Interviewer: A tryptophan sits on a beta strand of our target, flanked by a threonine and a valine. The target is a DUF4177 domain-containing protein from Chloroflexota, possibly just one domain of it, and the binder is a nanobody, numbered sequentially along its chain.

Target: MQKWEYTWVYIPMVSGKGNLPEQLNMKLETGKRHWDVVEKHGREGWEMVSVTADTVSSGTKGLLYTFKRQL

Starting nanobody: QVQLQESGGGLVQAGESLRLSCAASGGTSSIYAMGWFRQAPGKEREFVASINWSGGSTYAMDFVKGRFTISRDNSKNTLYLQMNSLKPEDTAVYYCAASPIWSGHHLASLYDYWGQGTQVTVSS

What kind of evidence do we have?

Designer: Every structure and outcome is computed, with no experimental confirmation. Each variant is compared with the incumbent, the best design so far.

Interviewer: Does Gly104 to Pro, in the binder's CDR3 loop, improve affinity?

Designer: No, predicted affinity drops. Neither the starting design nor the variant settles into a reliable pose, so there are no contacts to explain it. The starting design stays.

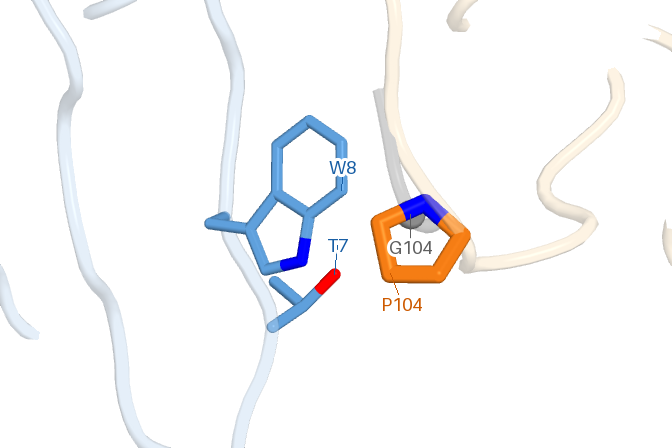
Gly104 to Pro with target Thr7 and Trp8, showing the old side chain in gray, the new in orange and target residues in blue. The close-ups each come from a single predicted structure, whose polar contacts are dashed; the text follows the consensus of the predictions, so the two can differ.

Interviewer: Is Leu110 to Glu, also in CDR3, expected to enhance or reduce affinity?

Designer: It is expected to enhance it. A credible pose appears, with Glu110 hydrogen-bonding to target Thr7 on the strand and His41 on a helix, and resting against that histidine. Leucine's side chain cannot make such bonds, which probably explains the gain. This becomes the incumbent.

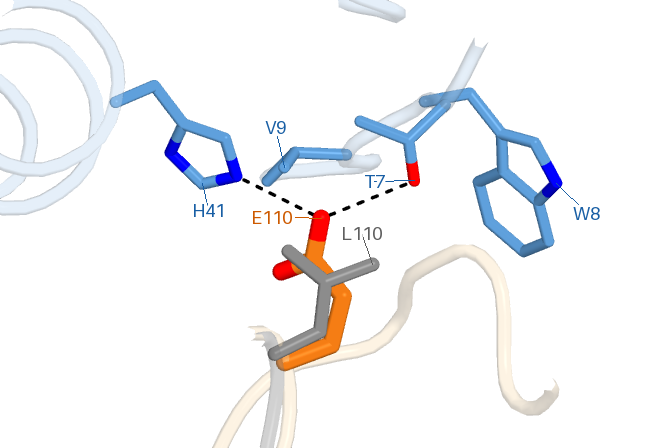
Leu110 to Glu with target Thr7, Trp8, Val9 and His41.

Interviewer: Do Gly104 to Arg and Glu110 to Leu together make it bind better?

Designer: No, it is predicted to bind worse. The incumbent has Glu110's bonds and a backbone hydrogen bond from Gly104 to target Trp8, whereas the variant has no dependable pose. Undoing the glutamate could be enough, so arginine's share is unclear.

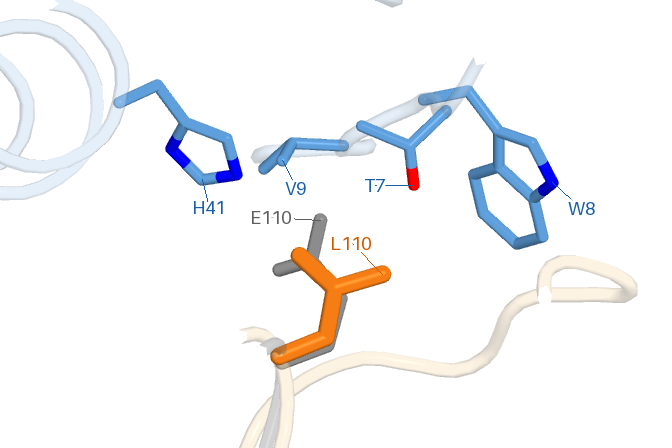
Glu110 to Leu with target Thr7, Trp8, Val9 and His41.

Interviewer: Is Trp102 to Phe in CDR3 harmful or helpful?

Designer: Neither, by prediction. Both rings lie against target Trp8 and Tyr10, and the backbone bond to Tyr10 persists. Contacts elsewhere come and go, but tryptophan's extra bulk seems unnecessary. The incumbent stands.

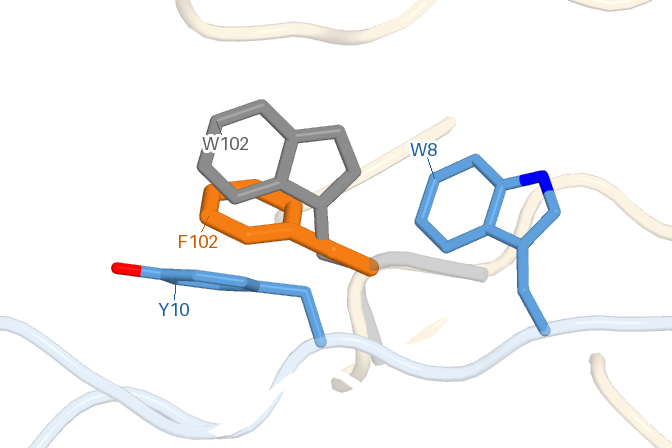
Trp102 to Phe with target Trp8 and Tyr10.

Interviewer: What is the expected outcome of Trp102 to Ile with Gly104 to Glu?

Designer: Binding is likely much improved, and both are carried forward. Ile102 keeps tryptophan's packing and backbone bond. Glu104 retains glycine's backbone bond to target Trp8, adds another hydrogen bond to it, and lies against Thr7 and Trp8. Binder Asp112 also gains a salt bridge to target Lys40. The loop appears to pair with the strand while its side chains cover it, though neither substitution can take sole credit.

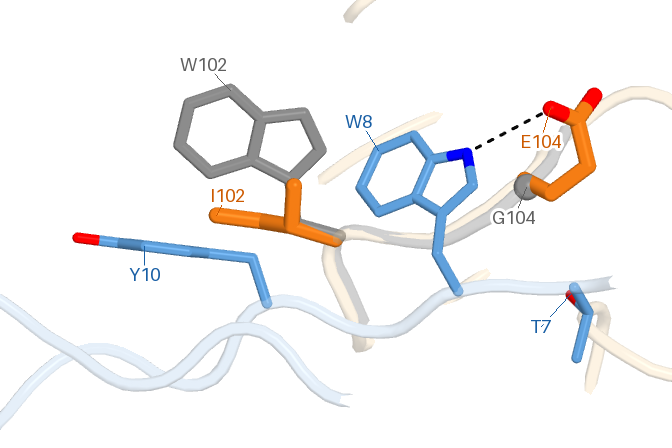
Trp102 to Ile and Gly104 to Glu with target Thr7, Trp8 and Tyr10.

Interviewer: Does Ser103 to Thr, between those two, improve affinity?

Designer: No, computed affinity falls. Serine nestles against target Val9. Threonine trades that for a hydrogen bond to Trp8's backbone, and binder Glu104 loses its packing on target Thr7. The added methyl may crowd a close fit, so serine stays.

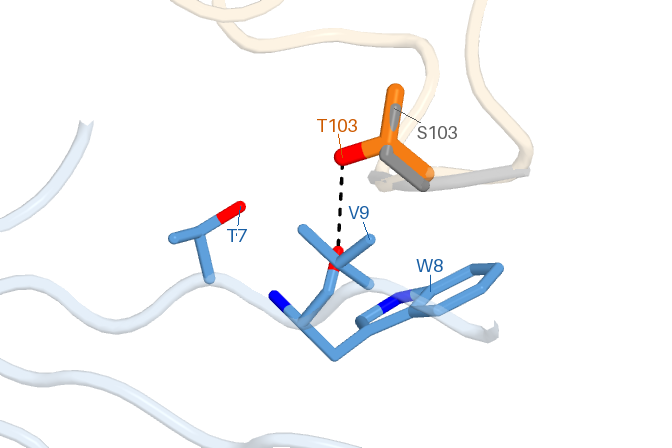
Ser103 to Thr with target Thr7, Trp8 and Val9.

Interviewer: Should Ser30 to Gln in CDR1, with Pro100 to Asp and Ser103 to Gly in CDR3, enhance or reduce affinity?

Designer: A large reduction is expected. Gln30 touches target Thr30 as serine does. Asp100 replaces proline's packing on target Lys32 with a salt bridge and also meets Thr30. But Gly103 only grazes the strand, and binder Glu110 stops packing on target Thr7. Losing serine's fit against Val9 is a plausible cause, though not isolated. None is kept.

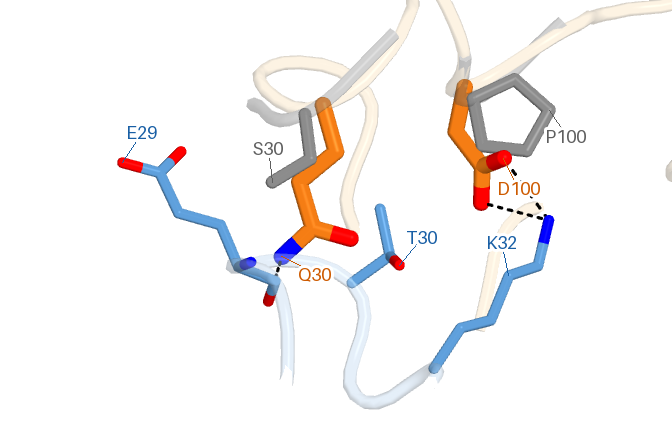
Pro100 to Asp and Ser30 to Gln with target Glu29, Thr30 and Lys32.

Interviewer: Does Ile101 to Val in CDR3 make it bind better?

Designer: No, modelled binding is worse. Isoleucine spans target Val9 on the strand and Val37 on the helix, while valine reaches only Val37. This hydrophobic patch seems to need the extra carbon, and isoleucine remains.

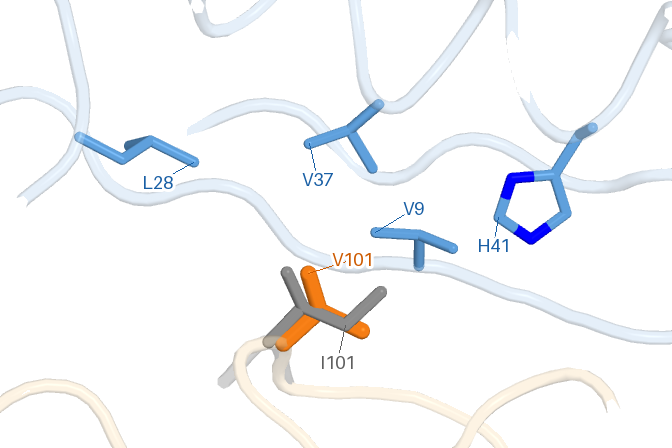
Ile101 to Val with target Val9, Leu28, Val37 and His41.

Interviewer: Does Asp112 to Gln, further along CDR3, hurt or help?

Designer: It is predicted to hurt. Aspartate forms salt bridges with target Lys32 and Lys40, while neutral glutamine makes no lasting contact. Leaving both lysines without this partner probably costs binding. The incumbent holds.

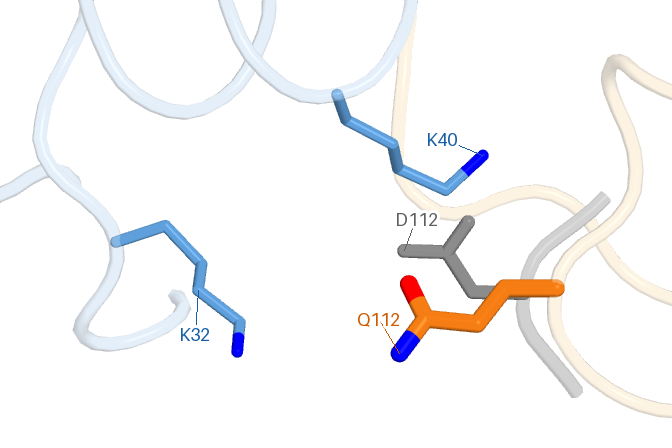
Asp112 to Gln with target Lys32 and Lys40.

Interviewer: How do Ile102 to Phe and Glu104 to Ile compare with the incumbent?

Designer: Binding is likely much impaired, so neither stays. Phe102 preserves isoleucine's contacts. Ile104 still covers target Thr7 and Trp8 but loses both hydrogen bonds to Trp8. That suggests packing alone is insufficient at 104, although the phenylalanine may contribute.

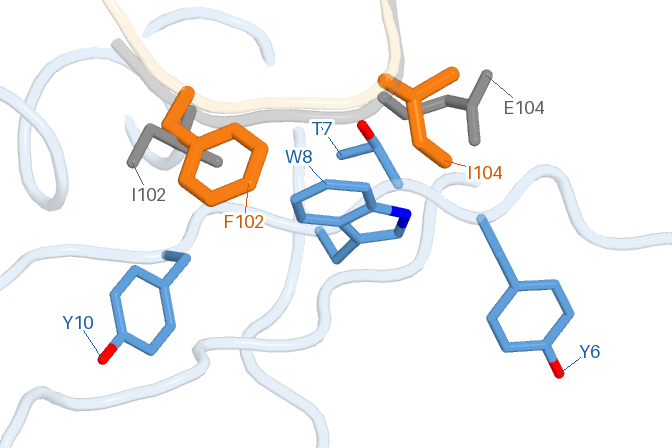
Ile102 to Phe and Glu104 to Ile with target Tyr6, Thr7, Trp8 and Tyr10.

Interviewer: Do Pro100 to Asp, Leu107 to Lys and Asp112 to Tyr, all in CDR3, improve affinity?

Designer: Yes, predicted affinity improves, and all three join the incumbent. Lys107 keeps leucine's packing on target Thr7 and Trp46 and adds a salt bridge to Glu5. Tyr112 gives up aspartate's salt bridges but lies against both target lysines, while Asp100 pairs with Lys32 where proline only packs. Binder Ser109 also gains hydrogen bonds to target Glu44 and Trp46. The charges seem well matched, but individual contributions cannot be separated.

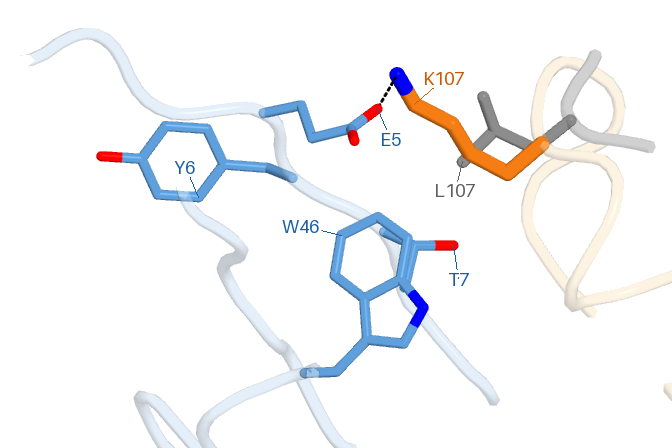
Leu107 to Lys with target Glu5, Tyr6, Thr7 and Trp46.

Interviewer: Is the binder's Ser30 to Thr expected to raise or lower affinity?

Designer: It is expected to do neither. Serine now only brushes the target's Thr30, and threonine sits more firmly against it. That contact seems to matter little, and serine is retained.

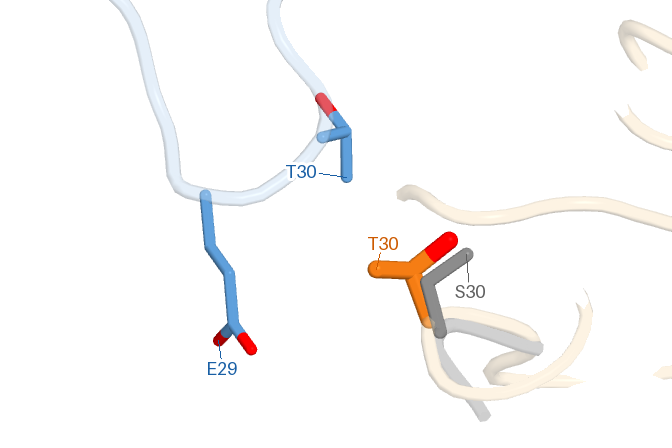
Binder Ser30 to Thr with target Glu29 and Thr30.

Interviewer: Does His105 to Thr in CDR3 make it bind better?

Designer: Yes, predicted binding goes up, and threonine is adopted. Neither residue touches the target consistently, so the contacts do not explain the gain.

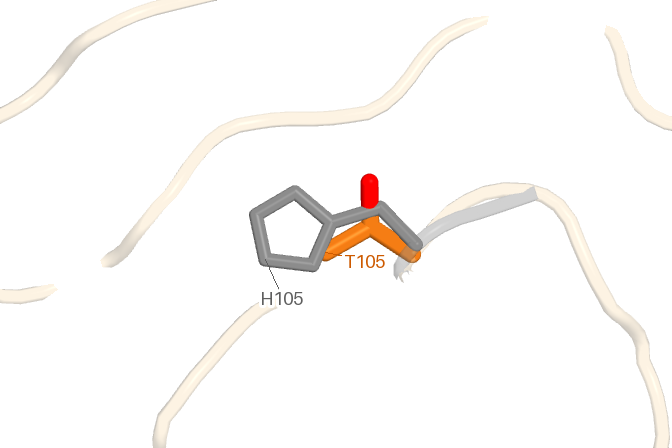
His105 to Thr, with no target residue near enough to be drawn.

Interviewer: Is Lys107 to Tyr with Glu110 to Lys harmful or helpful?

Designer: Very harmful, according to the prediction. Tyr107 reduces the salt bridge with target Glu5 to a hydrogen bond and leaves Thr7. Lys110 still bonds to target Thr7 and His41 and reaches Trp8's backbone, but no longer packs on His41. Meanwhile, binder Glu104 loses both bonds to Trp8. The pair may disturb the strand pairing, and it is dropped.

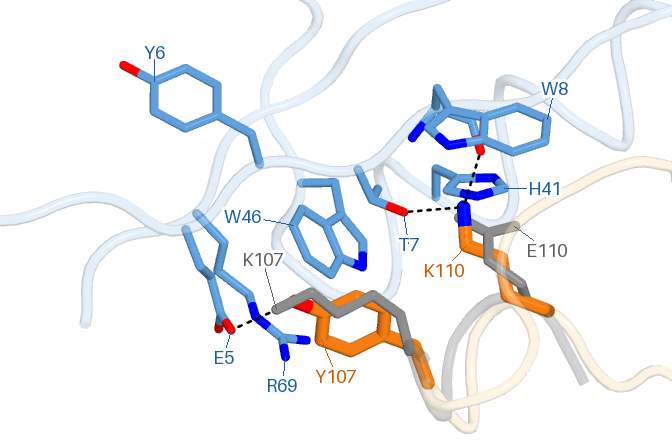
Glu110 to Lys and Lys107 to Tyr with target Glu5, Thr7, Trp8, His41 and Trp46.

Interviewer: What outcome is expected for Ser103 to Leu?

Designer: Binding is likely far weaker. Serine fits against target Val9, but with leucine no reliable pose emerges. A hydrophobic neighbour might seem to invite leucine, yet there is probably too little room. Serine stays.

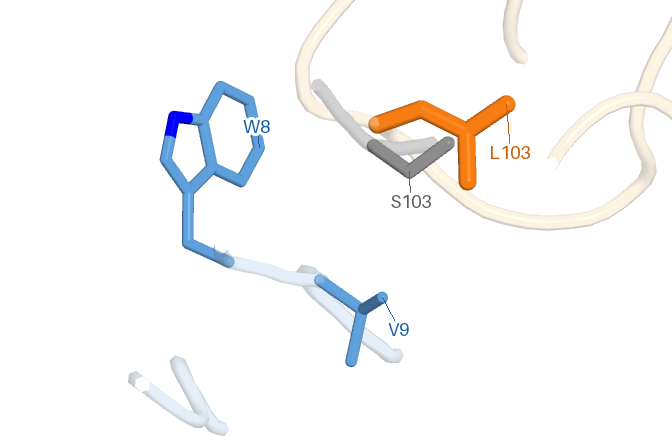
Ser103 to Leu with target Trp8 and Val9.

Interviewer: Does affinity improve with Ser103 to His and Ser109 to Tyr?

Designer: No, computed affinity drops sharply. His103 loses serine's fit on target Val9 and hardly meets the strand. Tyr109 bonds to target Lys40 and lies across His41, Glu44 and Trp46, but forfeits serine's hydrogen bonds to the last two. Binder Lys107 also loses contact with Trp46. Either ring could be too bulky, and both serines remain.

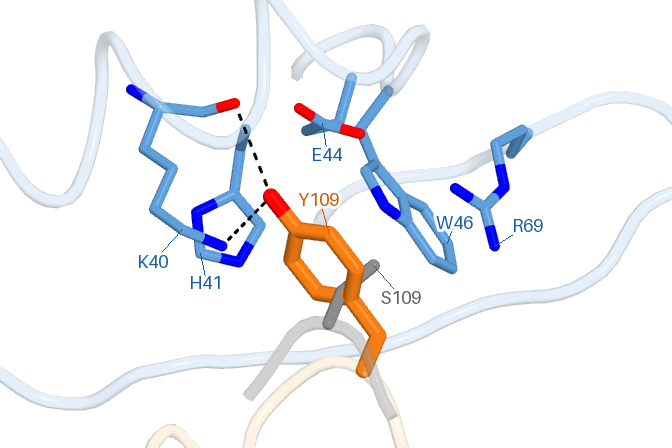
Ser109 to Tyr with target Lys40, His41, Glu44 and Trp46.

Interviewer: Are Glu104 to Gly and Tyr112 to Asp expected to enhance or reduce affinity?

Designer: They are expected to reduce it greatly. Gly104 keeps only the backbone bond to target Trp8. Asp112 pairs with target Lys32 and touches Thr30, but lacks tyrosine's contact with Lys40. The pose shifts, breaking binder Lys107's bridge to target Glu5 and Ser103's contact with Val9. The original residues may hold the loop less securely, so the incumbent stands.

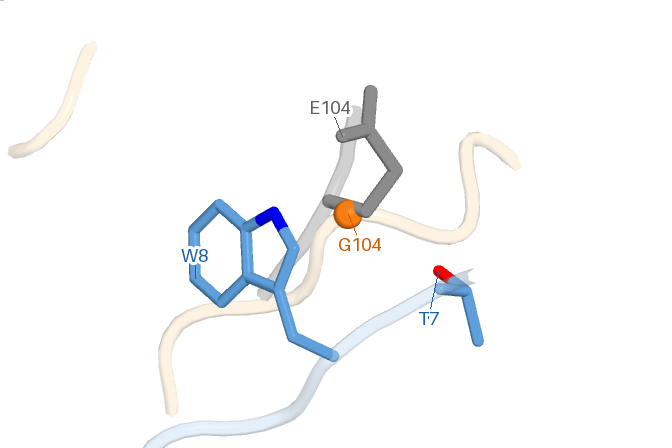
Glu104 to Gly with target Thr7 and Trp8.

Interviewer: Do Asp100 to Gly and Tyr112 to Ser make it bind better?

Designer: No, it is modelled to bind far worse. Gly100 loses the salt bridge to target Lys32, and Ser112 loses tyrosine's hold on Lys32 and Lys40. Binder Ser109 also lets go of target Glu44 and Trp46. These small residues apparently leave the lysines poorly covered, and neither is kept.

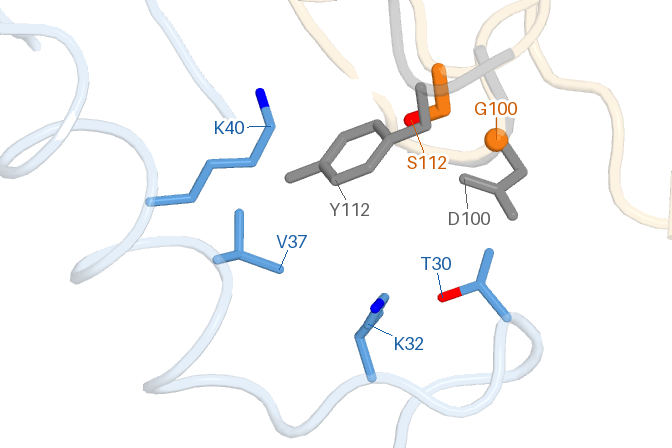
Asp100 to Gly and Tyr112 to Ser with target Thr30, Lys32, Val37 and Lys40.

Interviewer: Is Ser103 to Lys harmful or helpful?

Designer: Strongly harmful, by prediction. Serine's contact with target Val9 gives way to no trustworthy pose at all. A long, charged side chain presumably fits poorly in this confined, hydrophobic spot. The incumbent is unchanged.

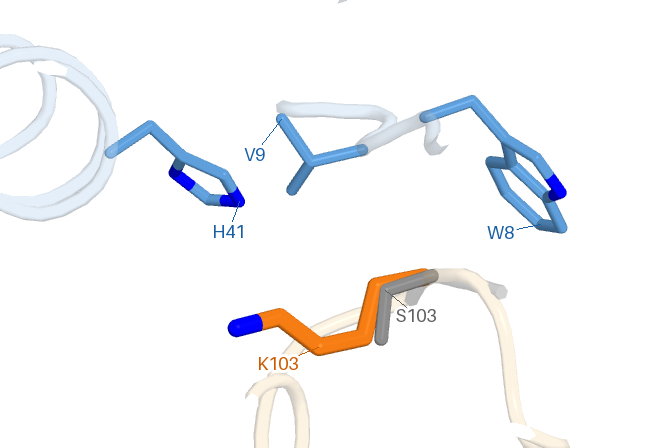
Ser103 to Lys with target Trp8, Val9 and His41.

Interviewer: Which design is best overall?

Designer: The one carrying Pro100 to Asp, Trp102 to Ile, Gly104 to Glu, His105 to Thr, Leu107 to Lys, Leu110 to Glu and Asp112 to Tyr. It has a confidently modelled interface and is predicted to bind far better than the start.

Final nanobody: QVQLQESGGGLVQAGESLRLSCAASGGTSSIYAMGWFRQAPGKEREFVASINWSGGSTYAMDFVKGRFTISRDNSKNTLYLQMNSLKPEDTAVYYCAASDIISETHKASEYYYWGQGTQVTVSS

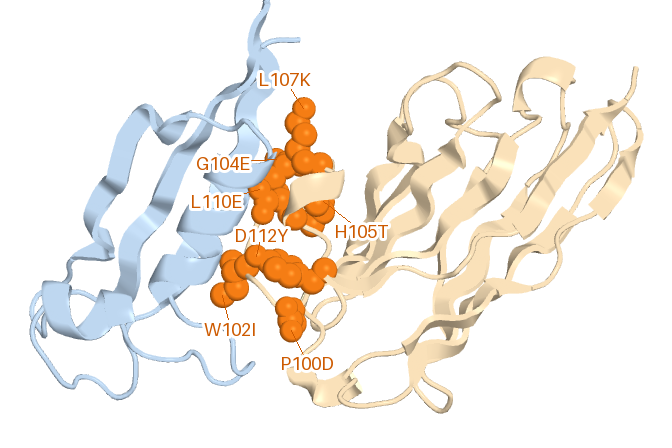
The final complex, with the target in pale blue, the binder in pale orange and side chains that differ from the start as orange spheres.

Interviewer: What does this target want from a binder?

Designer: The predictions favor a CDR3 that runs along the target's strand, with backbone bonds from binder positions 102 and 104 to target Tyr10 and Trp8. They favor isoleucine at 101 against Val9, a hydrophobic side chain at 102 over Trp8 and Tyr10, a small serine at 103, and glutamate at 104 to both pack and hydrogen-bond.

Around that core, they favor glutamate at 110 between target Thr7 and His41, lysine at 107 facing Glu5, and serine at 109 bonding to Glu44 and Trp46. Target Lys32 and Lys40 are best served by aspartate at 100 with tyrosine at 112, and binder Tyr113 adds a hydrogen bond to Lys32. Several of these preferences rest on combined substitutions, and the benefit of threonine at 105 is unexplained.

The predictions argue against enlarging Ser103, shortening Ile101, putting leucine at 110, giving up the hydrogen bonds at 104, or leaving the target's two lysines without partners.